# A minibinder for an Acidobacteriota nucleotidyltransferase

The target was a nucleotidyltransferase from an Acidobacteriota bacterium.

Target sequence: MDRDEMLRAFRAFESEGLEYVLIGATAMGFHGLVRATEDIDLLVRASEQNIERLRQAFRKAYASDPHIDDIQSTDLLGDYPVVRYYPPSGDLFFDVMTRIGEVASFDTVEAEVKEVEGIHVRVATPEALYLLKRDTVRPLDRSDAAALRERFNLKDNK

Starting binder: QNIRYFRLAEGVPASFVEIDENGKLDLDIENNDPEQENIPVIFEYDVDSNILYVYKGGKRAKVVIARKLLESLIDKLYIVRISQ

All structures and binding outcomes here were computed, and none was measured experimentally.

## Contacts near target Tyr80, Asp70 and His67

Trial 1 combined N22V, I51Y and R60W. Binder Asn22 had touched target Pro81, Ile100 and the Gly101 backbone, Ile51 had rested on target Asp70, and Arg60 had paired with target Asp75 while leaning on Tyr80. Predicted binding was reduced, and the starting design remained the template. The binder docked differently: Tyr51 still met Asp70, but Val22 had no stable contact and Trp60 only grazed Tyr80. Losing the salt bridge and the Gly101 hydrogen bond may have loosened its hold.

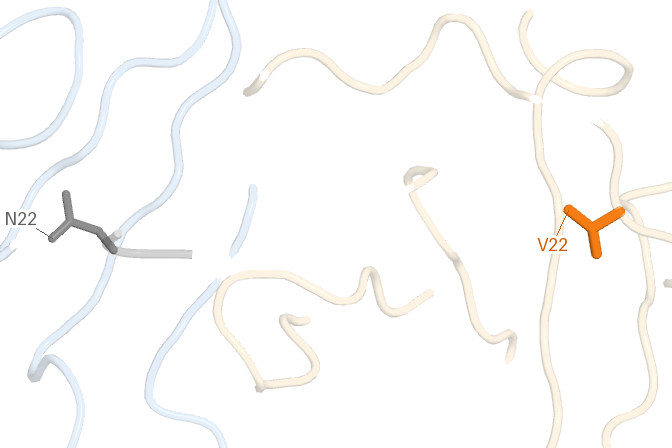
N22V, with the old binder laid onto the new pose and no target residue near enough to draw; close-ups show old side chains gray, new ones orange and target residues blue. Throughout, dashed lines are the polar contacts of just the one model drawn; a bond that most other predictions lack is treated as absent in the text.

Trial 2 made E30D, at a loop position without a lasting contact, and N50D, where the binder's asparagine brushed target His67. The predicted gain was large, and this became the template. Binder Asp50 packed against His67 and hydrogen-bonded to it, while Asp30 just reached target Pro139. A carboxylate is a plausible partner for histidine, though neither replacement was tested alone.

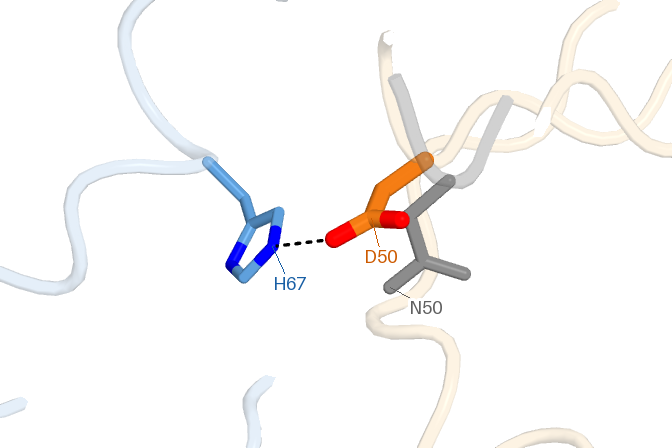
N50D beside target His67.

## The edge of the target's sheet

Trial 3 paired E21Q with V64Y. Binder Glu21 had skimmed target Tyr80. Val64 had sat against target His67, Asp70 and Tyr85, its backbone bonded to Arg84 and Tyr86 as in a shared sheet. Computed binding fell sharply, and both replacements were dropped. Gln21 only grazed target Gly101. Tyr64 reached target Ile71, Asp75 and Val83 but lost the Tyr86 backbone bond, and binder Arg60 lost its salt bridge to Asp75. The ring probably needed more room than the site offered.

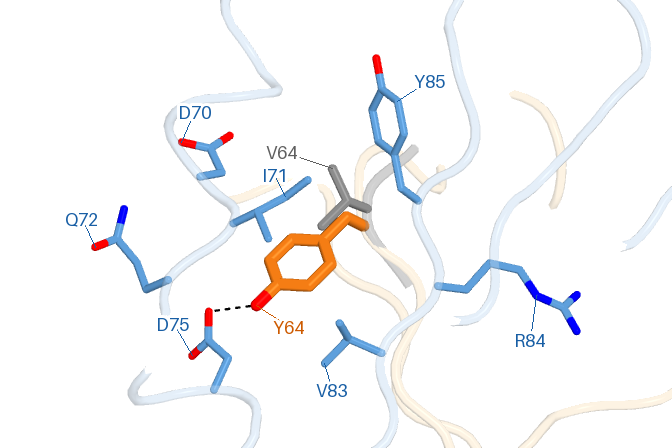
V64Y among target Asp70, Ile71, Asp75, Val83 and Tyr85.

Trial 4 changed the same binder valine alone, with V64A. It came out far behind the template in the prediction and was not kept. No reliable pose emerged, so contacts could not be read. Alanine presumably filled too little of the site, and it also favors a strand less than valine does.

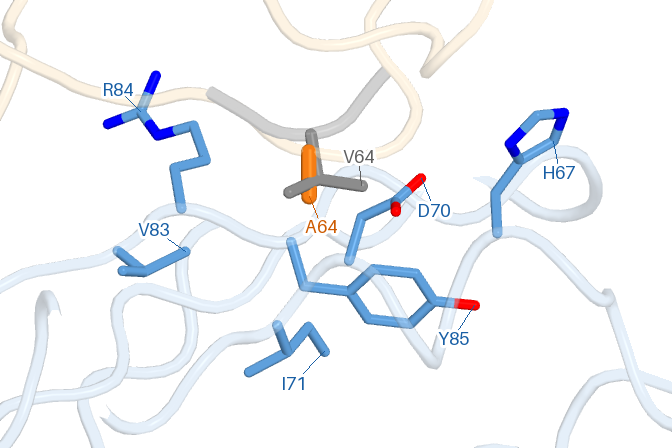
V64A with target His67, Asp70, Val83 and Tyr85.

Trial 5 tested I65G, in the binder loop just past that strand, where isoleucine lay against target Tyr86. Predicted binding improved greatly, giving a new template. Gly65 hardly touched Tyr86, but binder Lys68 now hydrogen-bonded to the target backbone at Pro87 and Gly90, while Asp50 lost its hydrogen bond to target His67. Removing a stiff, branched residue may have let the loop settle.

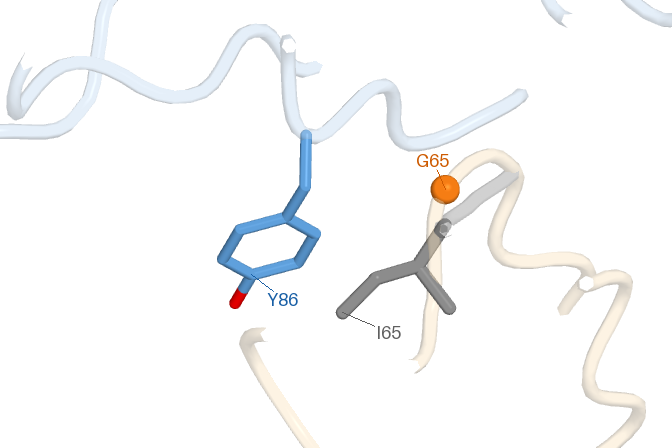
I65G next to target Tyr86.

## Around target Arg84 and Arg138

Trial 6 brought together E18Y, Q36D and V63I. Of the old binder residues, only Val63 had consistent contacts, with target Arg84 and Tyr86. Predicted binding was essentially unchanged, so the template stayed. Ile63 kept both contacts and Asp36 made none. Tyr18 packed against target Val137 and Arg138, and binder Asp20 paired with Arg138, without net benefit.

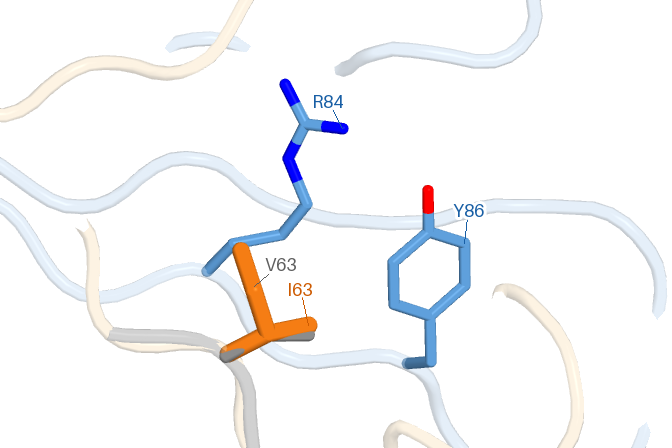
V63I against target Arg84 and Tyr86.

Trial 7 introduced F6Y, E18F and L77G, all at binder positions lacking stable target contact. Computed binding went up, and all three were carried forward. Only Phe18 reached the target, lying against Arg138. Aromatic rings pair well with arginine, but Tyr18 had made a similar contact in a trial with no gain, so the distant replacements may have contributed.

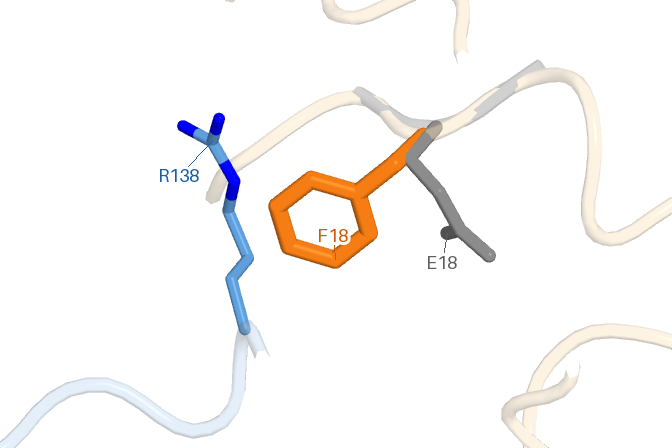
E18F beside target Arg138.

## Target Asp70 and the loop after Tyr86

Trial 8 comprised I51Y, K59V and V64D. Binder Ile51 had rested on target Asp70, Lys59 had grazed target Tyr80, and Val64 had nestled among target His67, Asp70, Val83 and Tyr85. A large predicted loss left the template in place. Tyr51 bonded to the Asp70 backbone, and Val59 stayed marginal. Asp64 kept the sheet's backbone bonds but put a negative charge beside Asp70, a likely source of repulsion.

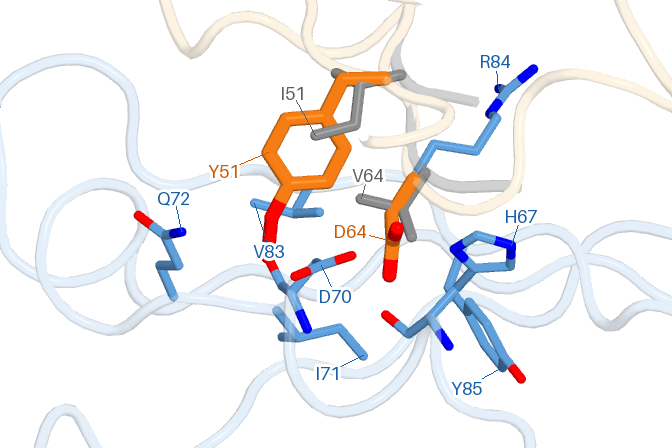
V64D and I51Y near target His67, Asp70, Val83 and Tyr85.

Trial 9 joined I51Y, again at target Asp70, to G65T, where the binder's glycine lightly touched target His67 and Tyr86. Predicted binding was greatly reduced, and neither was retained. Tyr51 scarcely met Asp70. Thr65 hydrogen-bonded to target Asp65 and touched Tyr85 and Pro88, but binder Val63 lost target Tyr86. Threonine branches near the backbone, as isoleucine does, and may have strained the loop, although Tyr51 could also have been responsible.

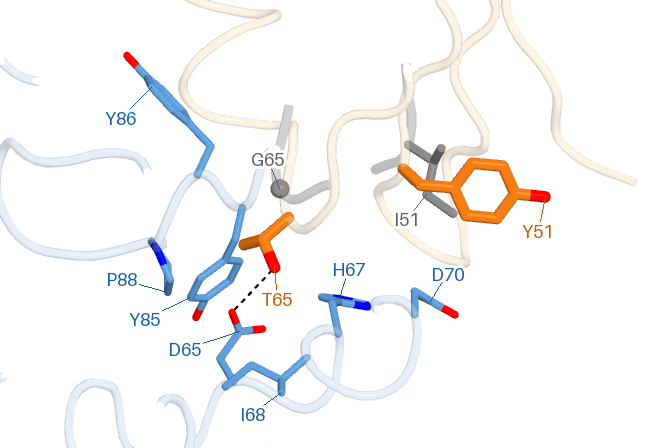
G65T and I51Y with target Asp65, Asp70, Tyr85 and Pro88.

Trial 10 revisited the same binder isoleucine and glycine with I51V and G65N. The prediction came out about level, and the template stood. Val51 kept target Asp70, while Asn65 hydrogen-bonded to target His67 and the Tyr86 backbone. Asparagine can adopt backbone shapes that also suit glycine, which may explain the tolerance. Binder Lys68 lost its bonds to target Pro87 and Gly90, so these appeared replaceable.

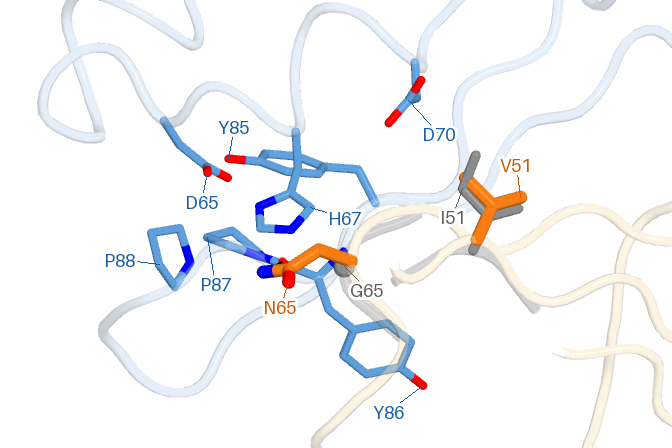
G65N and I51V with target His67, Asp70 and Tyr86.

## The face around target Pro81, Val82 and Asp95

Trial 11 made G23L, S49Q and I51V. Binder Gly23 had grazed target Tyr80 and Val82, Ser49 had grazed target His67 and Asp70, and Ile51 had packed against Asp70. Computed binding went down, and the set was discarded. Leu23 lay on Tyr80, Gln49 made a backbone hydrogen bond with His67, and Val51 held Asp70. However, binder Asn22, Lys24 and Gly58 lost target Pro81, Met97 and Tyr80, respectively. Leucine's bulk may have shifted this face.

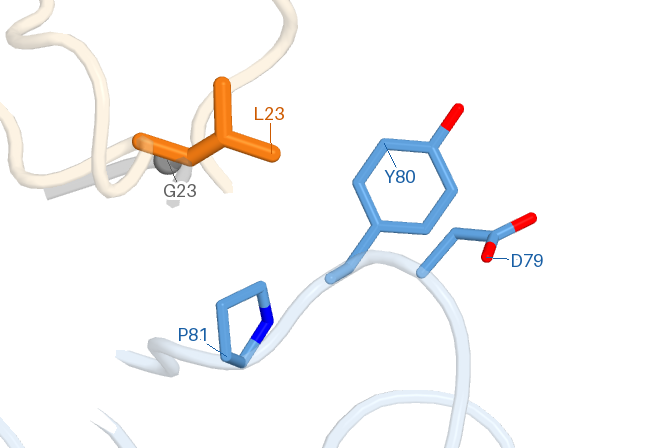
G23L beside target Asp79, Tyr80 and Pro81.

Trial 12 tried E21N, K24Y and K59R. Binder Glu21 and Lys59 had only fringe contacts around target Tyr80, whereas Lys24 had formed salt bridges with target Asp41 and Asp95 and packed against Val82 and Met97, close to the like charge of Arg138. Predicted binding held steady, as did the template. Asn21 and Arg59 remained peripheral. Tyr24 kept the packing and hydrogen-bonded to target Asp39, Asp41 and Asp95, perhaps offsetting the lost salt bridges while avoiding repulsion from Arg138.

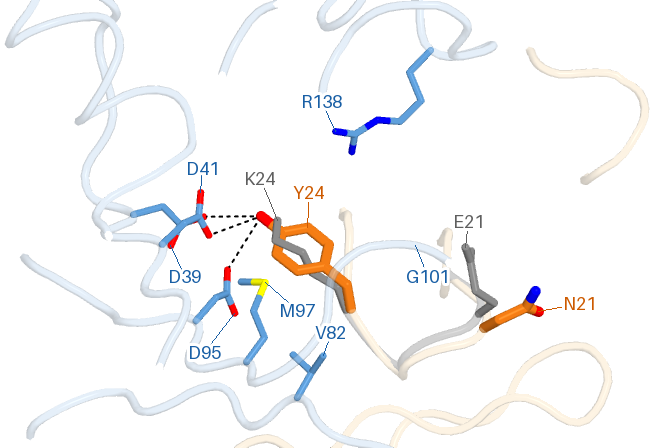
K24Y and E21N with target Asp39, Asp41, Val82, Asp95 and Gly101.

Trial 13 coupled N22L with L25H. Binder Asn22 had touched target Pro81 and bonded to the Gly101 backbone; Leu25 had packed against target Arg84 and bonded to it through the backbone. The pair came out behind in the prediction and was set aside. Leu22 spread over target Pro81, Arg99, Ile100 and Gly101 without the hydrogen bond. His25 added a hydrogen bond to Arg84, while binder Lys24 lost its packing on target Asp95. These contacts did not clearly explain the loss.

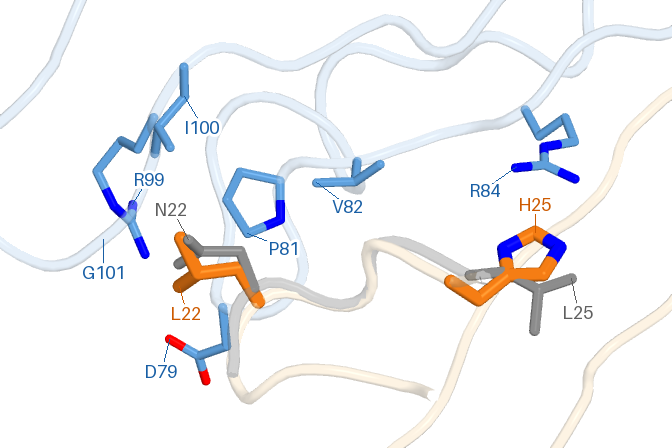
N22L and L25H near target Pro81, Arg84, Arg99, Ile100 and Gly101.

## Both sides of the target's Tyr80–Tyr86 stretch

Trial 14 combined K59L, at the fringe of target Tyr80, with V63I, against target Arg84 and Tyr86. Computed binding was about the same, and neither was adopted. Both binder residues kept their predecessors' contacts, suggesting that position 63 had room for a slightly larger hydrophobic group.

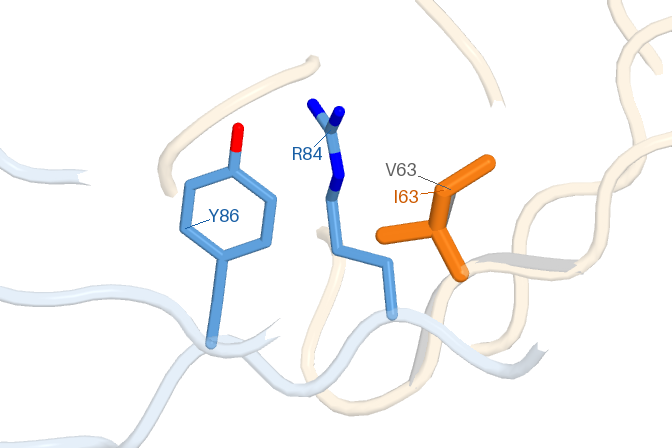
V63I with target Arg84 and Tyr86.

Trial 15 made N22A and S49N. Binder Asn22 had met target Pro81 and Gly101, and Ser49 had brushed target His67 and Asp70. There was no clear predicted gain or loss, so the template remained. Asn49 behaved like serine, and Ala22 kept only Pro81. The Gly101 hydrogen bond thus seemed dispensable, weakening it as an explanation for earlier losses.

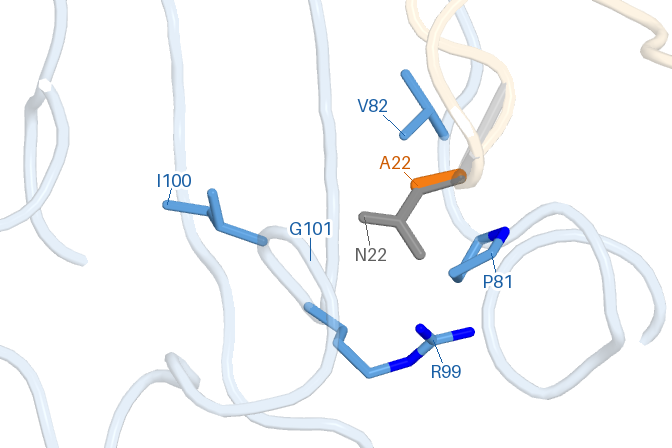
N22A beside target Pro81 and Gly101.

Trial 16 grouped L25Q, K62R and V63A. Binder Leu25 had lain on target Arg84, and Val63 on Arg84 and Tyr86. Lys62 had paired with target Asp75 and bonded to the backbones of Asp70 and Arg84. Predicted binding was reduced, and the template was kept. The new residues preserved most of these contacts, but binder Asn22, Lys24 and Gly58 again lost target Pro81, Met97 and Tyr80. Weaker hydrophobic cover of Arg84 was one possible cause.

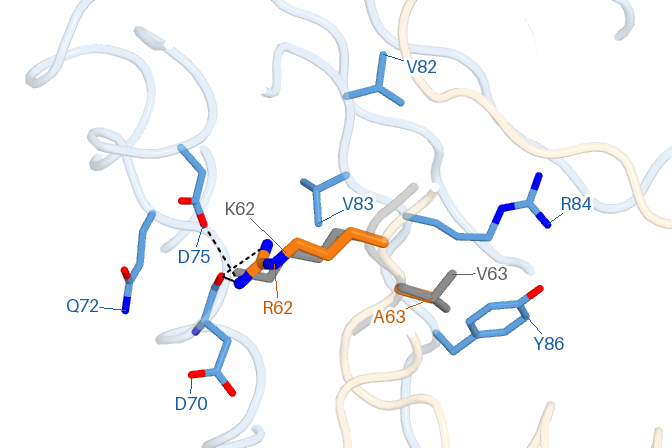
K62R and V63A with target Asp70, Asp75, Arg84 and Tyr86.

Trial 17 paired K24H with S49N. Binder Lys24 had bridged target Asp41 and Asp95, and Ser49 had skimmed target His67 and Asp70. Predicted binding was unchanged, and neither was taken up. Asn49 stayed marginal, while His24 packed against target Val82 and hydrogen-bonded to Asp95. As with tyrosine, a hydrogen-bond donor apparently sufficed.

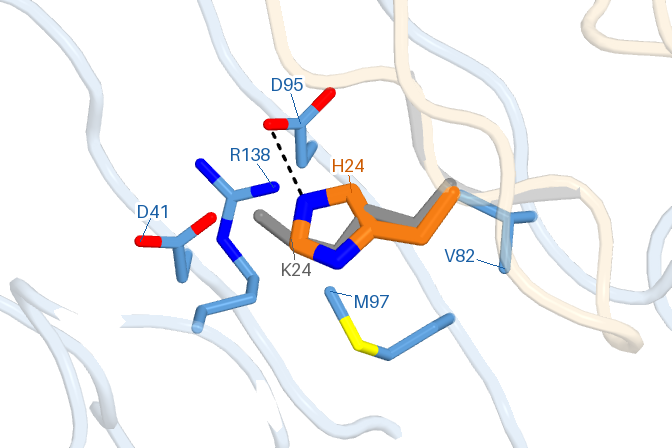
K24H with target Asp41, Val82 and Asp95.

## What the predictions favor

The best design was the template from trial 7, carrying F6Y, E18F, E30D, N50D, I65G and L77G. It had a confidently modelled interface and came out far ahead of the start in predicted binding.

Final binder: QNIRYYRLAEGVPASFVFIDENGKLDLDIDNNDPEQENIPVIFEYDVDSDILYVYKGGKRAKVVGARKLLESLIDKGYIVRISQ

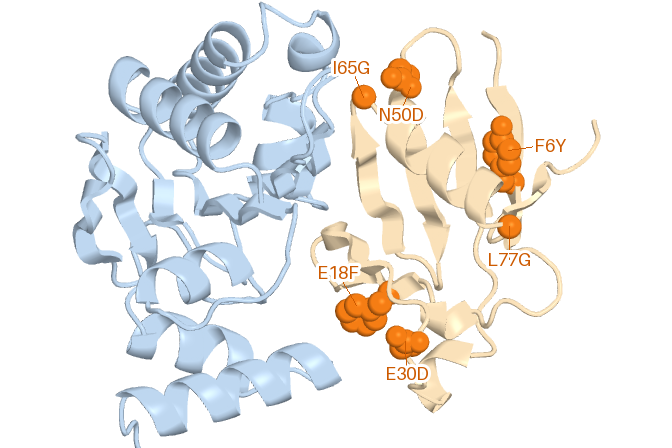
The final complex, with the target pale blue, the binder pale orange and side chains that differ from the start as orange spheres.

The predictions favored a binder strand, residues 62 to 64, paired with the target backbone at Arg84 and Tyr86. Binder position 64 suited a compact hydrophobic valine: alanine alone caused a large predicted loss, and tyrosine and aspartate each accompanied one. Position 63 accepted valine or isoleucine. At 65, glycine gave the only isolated predicted gain, asparagine seemed tolerated, and branched isoleucine and threonine looked best avoided.

Around that strand, the best model kept positive binder residues 60 and 62 at target Asp75, Leu25 on target Arg84, and Asp26 paired with target Arg138. Binder position 24 accepted lysine, tyrosine or histidine, each able to donate a hydrogen bond to the target's acidic patch. Binder Asp50 at target His67 and Phe18 at Arg138 arrived with predicted gains, though never alone.

The predictions also leaned toward small residues at binder positions 22 and 23, leucine over polar residues at 25, and isoleucine or valine over tyrosine at 51, with the caution that those replacements were always tested in combination.